Engineer: The target is an Oscillospiraceae polymerase beta nucleotidyltransferase domain-containing protein: MDKNEVLSLAKKYAADVRESLNVQSVILYGSQAKGNPTENSDIDIAVIVDDVSGDYLDSVALLWKLSRKVNADIEPILLTAADSDSGFLHTVRETGIAV

The starting antibody Fv is: VH: EVQLVESGGGLVQPGGSLRLSCAASGFTLSNFAMNWVRQAPGKGLEWVGEIKDLLDGGTTHYAESVKGRFTISRDDSKNSLYLQMNSLKTEDTAVYYCARLPDSSRFRRYFEELDDPWGQGTTVTVSS VL: DIVMTQTPLSLSVTPGQPASISCKSSQSLLDKDGYNELNWVLQKPGQSPQRLIYEASKRLSGVPDRFSGSGSGTDFTLKISRVEAEDVGVYYCMQSLTRLTFGQGTKLEIK

In silico complex, binder last:
């Protein structure tokens, strides 16, 4: 799958997520964002929200349900404002592609 | 608060039947793989079976020792898990737990803060 | 099924002393992504089981840092650097690569 197809899938996924959650941003990251994917590479997508209601794992499950509708290679991660001080979130924002 | 509560245990004769229930609160049960685990008196933990979340098809799998006799099911409208036990044997005597033990592939990034709810267990005694 | 073998099955430890528990699996527990699907579970007296360690070496939140897991593939170890009275119970290794299977358990007692 070429880079333009991955970006198109990531944008479609982001649109579906925004219909279901109140998101701050959606970011394609990892090897697809860096431009060095292998044939077995996943499509890594960070979904950043301010907060979630209820059990946060139910929201994670929703993100996976939406990924299956778009492309099974999408691997979502849910991040909150509480993650704002984490090194991982900084890396995602510095190296990823906002969609 | 995430919680699991088992019920339906009791005394039953060999060859009898019993149905265990596990009521979930604070999360949507069908979003997760659910497991039954038992512990015979003075013995270790033994996996009984699982039901996969709906995204993985909701399929069931069983330990060889119970296959053909036990059936796991889920009622999403009641947010409840069930274990139907038929043709019970004295070796089925145990405390039975239900547990949410999420698949590492989808939930791996959350495992540090993972809430692994187990019920408090319900006792099944199979005796003549 | 993947067979999990624990040693020792019983351990009696003076408070403040270290403890070590070995777990061996009949097959490699490395998944496709290179993660070890090995967990350590503690059942304290009269309580339901609770997970302490996942991915062979990572502690769940709230688990004291005196607990450490190590190993890869088929050979795994749980260490407690200084055993405390609250650590008594039965420790199980549990593989989650396939259908869950448990070791026999190691009973830890204070002597």
């Amino acid at each position: 799958m070429d880079k333009n197809e991955v970006l198109s899938l990531a944008k479609k996924y982001a649109a579906d997520v925004r219909e279901s959650l109140n998101v701050q941003s959606v970011i394609l990251y990892g090897s697809q964002a860096k431009g060095n994917p292998t044939e077995n590479s996943d499509i890594d997508i960070a979904v950043i929200v301010d907060d979630v209601s209820g059990d946060y794992l139910d929201s994670v499950a929703l993100l996976w349900k939406l990924s299956r509708k778009v492309n099974a290679d999408i691997e979502p991660i849910l991040l909150t404002a509480a993650d704002s001080d984490s090194g991982f979130l900084h890396t995602v924002r510095e190296t990823g592609i906002a969609v | 608060e995430v919680q699991l509560v088992e019920s339906g245990g009791g005394l039953v004769q060999p060859g009898g039947s019993l149905r265990l229930s596990c009521a979930a609160s604070g999360f949507t049960l069908s979003n997760f793989a659910m497991n039954w685990v038992r512990q015979a008196p003075g013995k270790g933990l033994e996996w009984v079976g699982e039901i996969k979340d709906l995204l993985d098809g909701g399929t069931t799998h069983y330990a060889e020792s119970v296959k053909g006799r036990f059936t796991i099911s889920r009622d999403d409208s009641k947010n409840s898990l069930y274990l139907q036990m038929n043709s019970l044997k004295t070796e089925d005597t145990a405390v039975y737990y239900c547990a949410r033990l999420p698949d590492s592939s989808r939930f791996r990034r959350y495992f540090e803060e993972l809430d692994d709810p187990w019920g408090q267990g319900t006792t099944v005694t199979v005796s003549s | 099924d993947i067979v999990m073998t624990q040693t020792p099955l019983s351990l009696s430890v003076t408070p403040g002393q270290p403890a070590s528990i070995s777990c061996k699996s009949s097959q490699s527990l490395l998944d496709k992504d290179g993660y070890n699907e090995l967990n350590w579970v503690l059942q304290k007296p009269g309580q339901s089981p609770q997970r302490l360690i996942y991915e062979a070496s990572k502690r769940l939140s709230g688990v004291p840092d005196r607990f450490s897991g190590s190993g890869s593939g088929t050979d795994f170890t749980l260490k407690i650097s200084r055993v405390e009275a609250e650590d008594v119970g039965v420790y199980y290794c549990m593989q989650s690569l396939t259908r869950l299977t448990f070791g026999q358990g190691t009973k830890l007692e204070i002597k």

How does it sit?

Analyst: The heavy chain makes the contacts; numbering is sequential along each chain. CDR-H1 meets target Asp55, Leu57, Asp58, Ala61 and Lys65, while CDR-H2 rests against target Trp64 and Arg68. CDR-H3 covers target Tyr56, Leu57, Val60, Trp64, Ile77 and Leu78 and forms a salt bridge with Asp55. All structures and outcomes here are computed, not measured by experiment.

Engineer: Does combining heavy Phe32 to Tyr, Phe107 to Leu and Tyr110 to Trp leave binding intact?

Analyst: No, it severely impairs predicted binding. All three original rings touch target Leu57, and heavy Phe107 and Tyr110 also meet target Val60. The variant has no reliable pose. Disturbed hydrophobic packing is plausible, but no single mutation can be blamed.

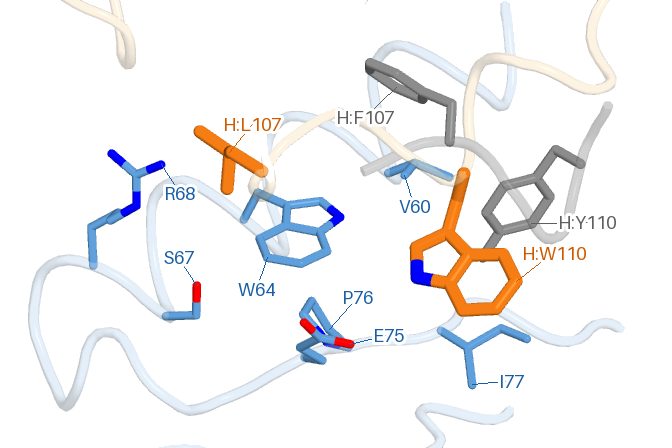
Heavy Tyr110 to Trp and Phe107 to Leu overlaid on the parent pose, with old side chains gray, new ones orange, and target residues including Val60 and Trp64 blue. Dashes in these pictures mark polar contacts in a single prediction; the text goes by what most predictions agree on, which may be fewer bonds.

Engineer: Might heavy Tyr110 to His alone be expected to bind more poorly?

Analyst: Yes, much poorer binding is expected. The tyrosine lies against target Tyr56, Leu57, Val60 and Leu78 and hydrogen-bonds to the Leu78 backbone. With histidine, no convincing complex emerges; the smaller ring may provide too little packing in this sequence context.

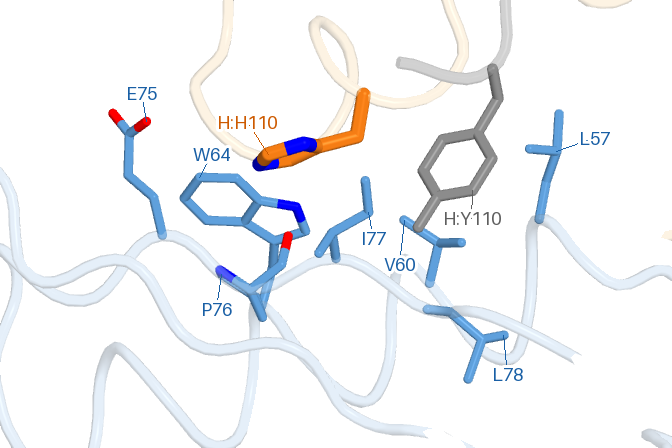
Heavy Tyr110 to His overlaid on the parent pose, near target Leu57, Val60 and Leu78.

Engineer: How does heavy Leu54 to Glu change affinity?

Analyst: It is predicted to raise it. The leucine, in CDR-H2, has no consistent partner, whereas glutamate forms a salt bridge with target Lys65. That charge pairing probably explains the gain, and this variant becomes the parent sequence.

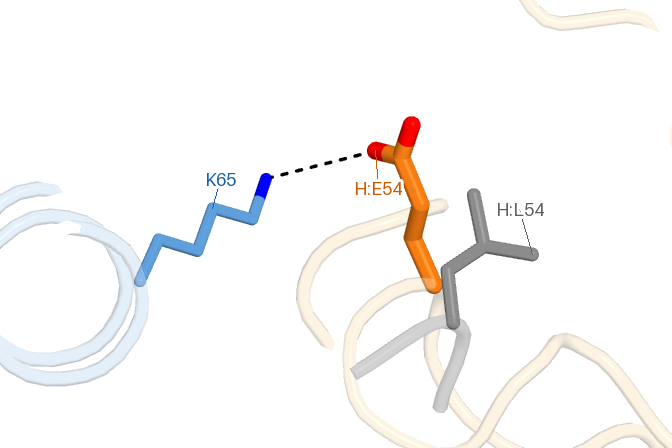
Heavy Leu54 to Glu beside target Lys65.

Engineer: Is binding diminished in the heavy Asn31 to Gly variant?

Analyst: Yes, greatly, in the prediction. This CDR-H1 asparagine hydrogen-bonds to target Asp58 and Lys65 and rests on Ala61. Glycine has no side chain to do so, and the variant cannot be placed reliably. The current parent sequence seems to depend on those contacts.

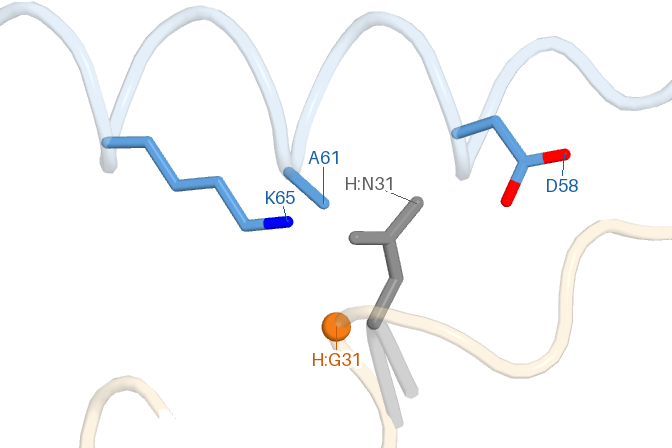
Heavy Asn31 to Gly overlaid on the parent pose, near target Asp58, Ala61 and Lys65.

Engineer: I need a binder at least as good as the parent sequence. Does heavy Glu113 to Tyr clear that bar?

Analyst: Yes, it roughly matches it in predicted binding. The CDR-H3 glutamate only grazes target Tyr56, while tyrosine packs against it. The added contact brings no clear gain, so the mutation is not kept.

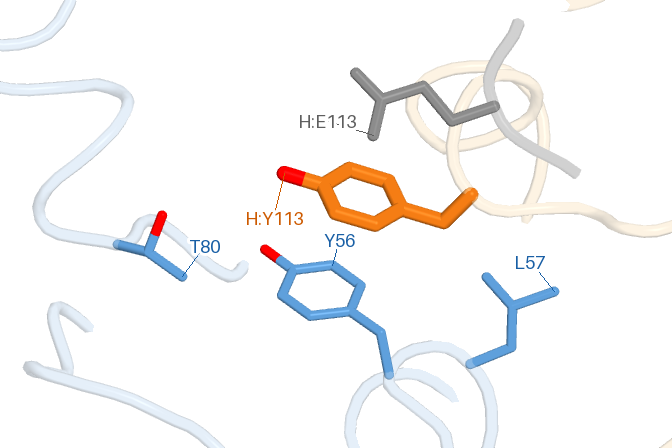
Heavy Glu113 to Tyr in the variant's pose, near target Tyr56 and Leu57.

Engineer: Where does heavy Arg106 to Lys land relative to the parent sequence?

Analyst: Far below it, as modelled. This CDR-H3 arginine lies against target Trp64 and hydrogen-bonds to it through its own backbone, despite the like charge of target Arg68 nearby. Lysine keeps the packing and gains salt bridges to target Asp42 and Glu75, but loses that hydrogen bond. Other contacts come and go: heavy Phe107 trades target Leu57 for Trp64, and heavy Asn31 loses its bond to target Asp58. The new salt bridges apparently cannot compensate for the rearrangement.

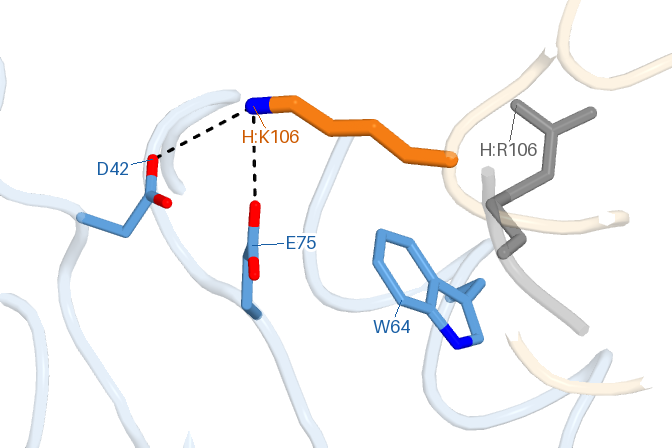
Heavy Arg106 to Lys in the variant's pose, with target Asp42, Trp64 and Glu75.

Engineer: Does heavy Arg106 to Ile leave binding intact?

Analyst: No, predicted binding suffers badly, with no dependable pose. Isoleucine removes the like charge near target Arg68, but its short, branched side chain probably cannot reproduce arginine's fit against target Trp64.

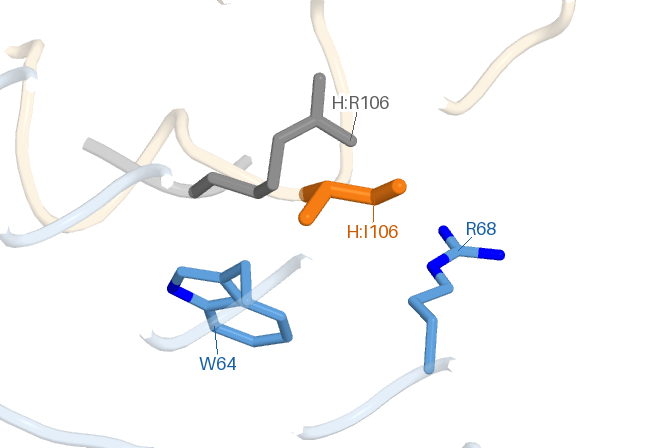
Heavy Arg106 to Ile beside target Trp64 and Arg68.

Engineer: Might the heavy Phe107 to Gly variant bind more poorly?

Analyst: Yes, far poorer binding is expected. This CDR-H3 ring covers target Leu57, Val60 and Ala61, a hydrophobic patch on a helix. With glycine the pose is uncertain, plausibly because the patch is left uncovered and the loop becomes more flexible.

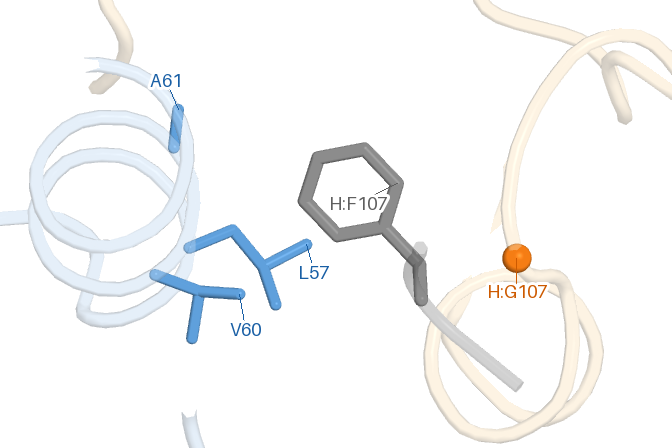
Heavy Phe107 to Gly overlaid on the parent pose, near target Leu57, Val60 and Ala61.

Engineer: How do heavy Asn31 to Gly, Tyr110 to His and Glu113 to Tyr together change affinity?

Analyst: They are predicted to lower it sharply, leaving no credible pose. The first two alter residues that hydrogen-bond to target Asp58, Lys65 and Leu78, and each is harmful alone. Offering a tyrosine to target Tyr56 does not rescue them here.

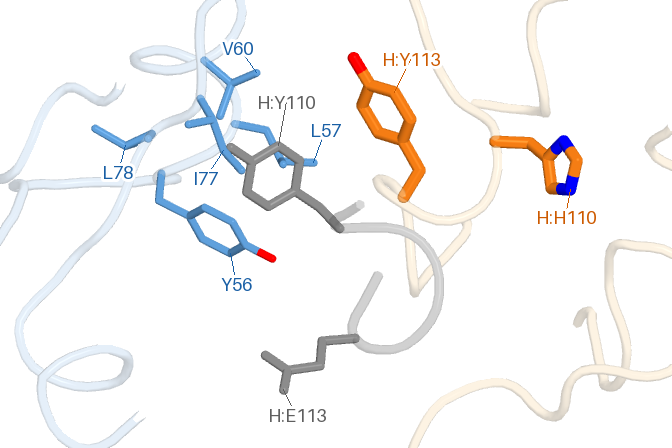
Heavy Tyr110 to His and Glu113 to Tyr overlaid on the parent pose, near target Tyr56, Val60 and Leu78.

Engineer: Is binding diminished in the heavy Leu55 to Tyr variant?

Analyst: Yes, computed binding is much diminished. This CDR-H2 leucine nestles among target Trp64, Lys65 and Arg68. A larger, rigid ring may not fit there, though without a trustworthy pose that remains an inference.

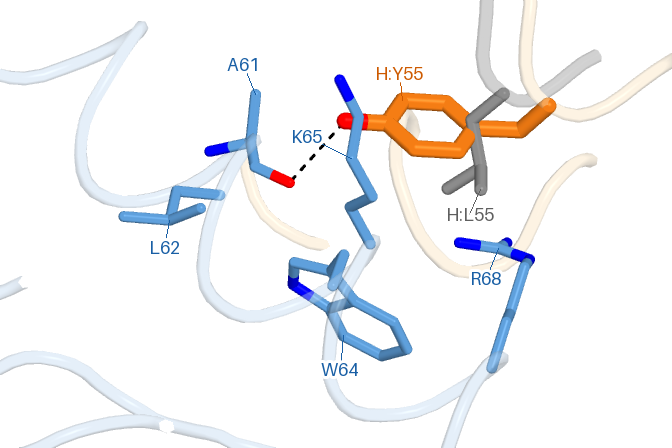
Heavy Leu55 to Tyr with target Trp64, Lys65 and Arg68.

Engineer: Does a variant with heavy Arg106 to Tyr, Arg109 to Gly and Phe111 to Tyr at least match the parent sequence?

Analyst: No, it is predicted to fall far short. In the parent's CDR-H3, Arg106 meets target Trp64, heavy Arg109 meets target Ile77, and heavy Phe111 has no lasting contact. The variant finds no clear pose, and the three effects cannot be separated.

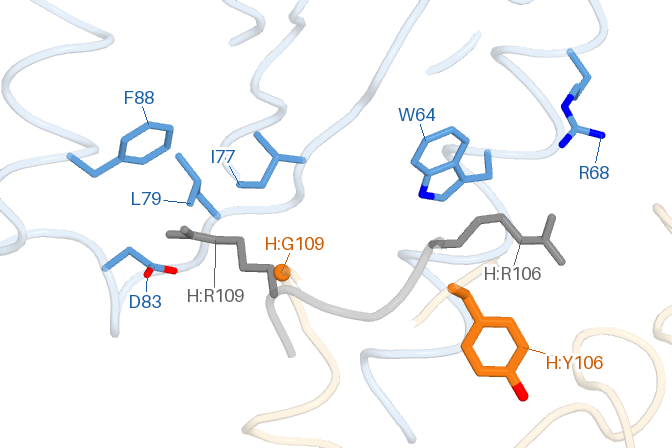
Heavy Arg106 to Tyr and Arg109 to Gly overlaid on the parent pose, near target Trp64, Arg68 and Ile77.

Engineer: Where does heavy Arg100 to Asn with Arg106 to Val and Phe107 to Met land?

Analyst: Far below the parent sequence in predicted binding. It removes the charge that pairs heavy Arg100 with target Asp55 and changes the side chains covering target Trp64, Leu57, Val60 and Ala61. Its placement is unresolved, and any of these mutations could contribute.

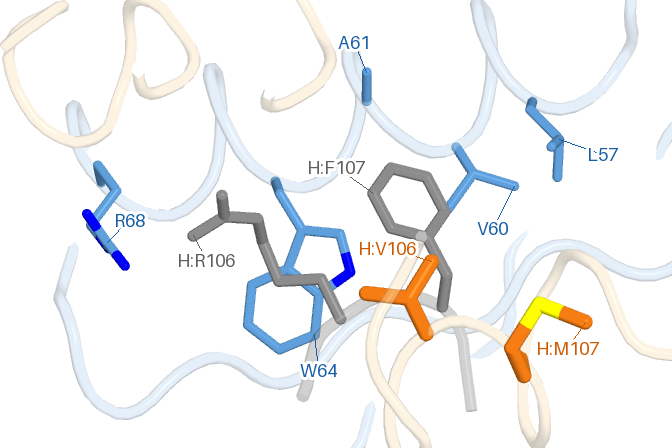
Heavy Arg106 to Val and Phe107 to Met overlaid on the parent pose, near target Leu57, Val60 and Trp64.

Engineer: Does combining heavy Pro102 to Val, Tyr110 to His and Glu113 to Tyr leave binding intact?

Analyst: Yes, and it improves predicted binding. Heavy Pro102, in CDR-H3, has no stable contact, and valine only brushes target Leu57. Heavy His110 keeps the hydrogen bond to the target Leu78 backbone and packs against target Tyr56, Val60, Ile77 and Leu78, giving up Leu57. Heavy Tyr113 settles against target Tyr56. Elsewhere, heavy Arg109 gains a hydrogen bond to target Tyr29, heavy Leu114 leaves target Leu57, and heavy Asp115 nears the like-charged target Asp55. Replacing proline may let the loop accommodate histidine. All three mutations enter the parent sequence.

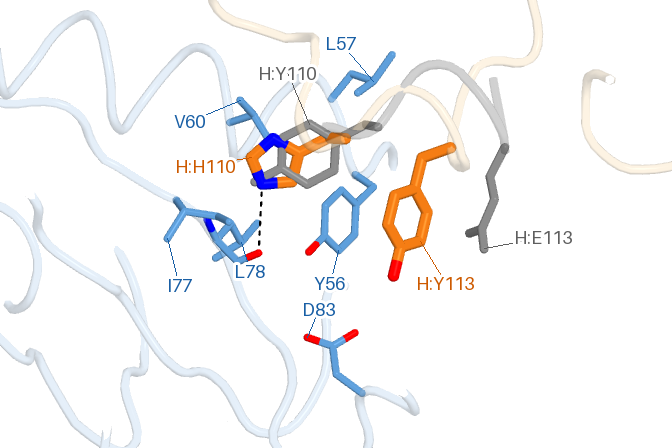
Heavy Tyr110 to His and Glu113 to Tyr with target Tyr56, Val60, Ile77 and Leu78.

Engineer: On this parent sequence, might heavy Asn31 to Gly be expected to bind more poorly?

Analyst: No, it is expected to bind better, and it is kept. The asparagine's hydrogen bonds to target Asp58 and Lys65 disappear, and glycine just skims target Ala61. Heavy Phe32 now packs against that alanine, while heavy Phe107 loses target Leu57. CDR-H1 may sit closer, though the contacts do not fully explain the reversal. Only heavy Val102 separates this variant from the much poorer one with heavy Gly31, His110 and Tyr113, so it is decisive in this combination.

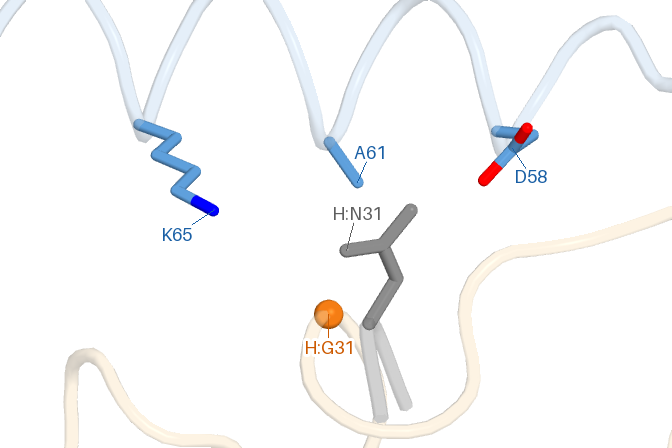
Heavy Asn31 to Gly with target Asp58, Ala61 and Lys65.

Engineer: How does heavy Arg106 to Trp change affinity?

Analyst: It lowers predicted affinity steeply. Arginine still supplies packing and a backbone hydrogen bond to target Trp64, while tryptophan yields no well-defined complex. Since lysine and isoleucine also fare badly, arginine's particular shape seems to matter beyond charge or bulk alone.

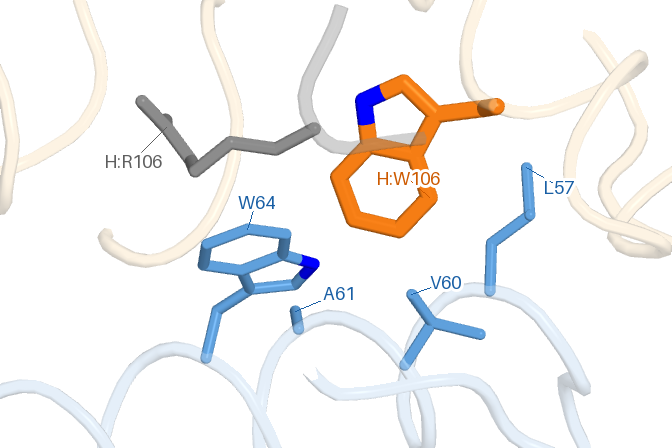
Heavy Arg106 to Trp overlaid on the parent pose, near target Val60, Ala61 and Trp64.

Engineer: Which variant ranks highest overall?

Analyst: The one carrying heavy Asn31 to Gly, Leu54 to Glu, Pro102 to Val, Tyr110 to His and Glu113 to Tyr. Its interface is modelled with confidence, and its predicted binding is far better than the starting design's: VH: EVQLVESGGGLVQPGGSLRLSCAASGFTLSGFAMNWVRQAPGKGLEWVGEIKDELDGGTTHYAESVKGRFTISRDDSKNSLYLQMNSLKTEDTAVYYCARLVDSSRFRRHFEYLDDPWGQGTTVTVSS VL: DIVMTQTPLSLSVTPGQPASISCKSSQSLLDKDGYNELNWVLQKPGQSPQRLIYEASKRLSGVPDRFSGSGSGTDFTLKISRVEAEDVGVYYCMQSLTRLTFGQGTKLEIK

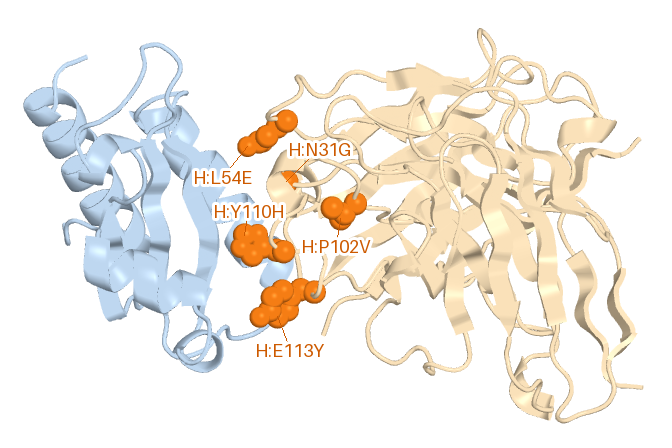
The whole final complex, with the target pale blue, the binder pale orange and side chains that differ from the start as orange spheres.

Engineer: What does this target want from a binder?

Analyst: The predictions favor rings at heavy 32, 107, 110 and 113 covering target Tyr56, Leu57, Val60 and Ala61, with heavy 110 also hydrogen-bonding to the target Leu78 backbone. They favor heavy Leu55 and Arg106 against target Trp64. Around that core, heavy Arg100 pairs with target Asp55, the heavy Thr28 backbone bonds to target Asp58, and heavy Arg109 reaches target Tyr29 and Ile77. Glutamate at heavy 54 helps when introduced, although its salt bridge to target Lys65 is not among the final contacts.

They disfavor replacing heavy Arg106, stripping heavy Phe107 to glycine, or enlarging heavy Leu55 to tyrosine. Heavy Gly31 and His110 are favored only in variants that also carry heavy Val102 and Tyr113, so avoid introducing either alone.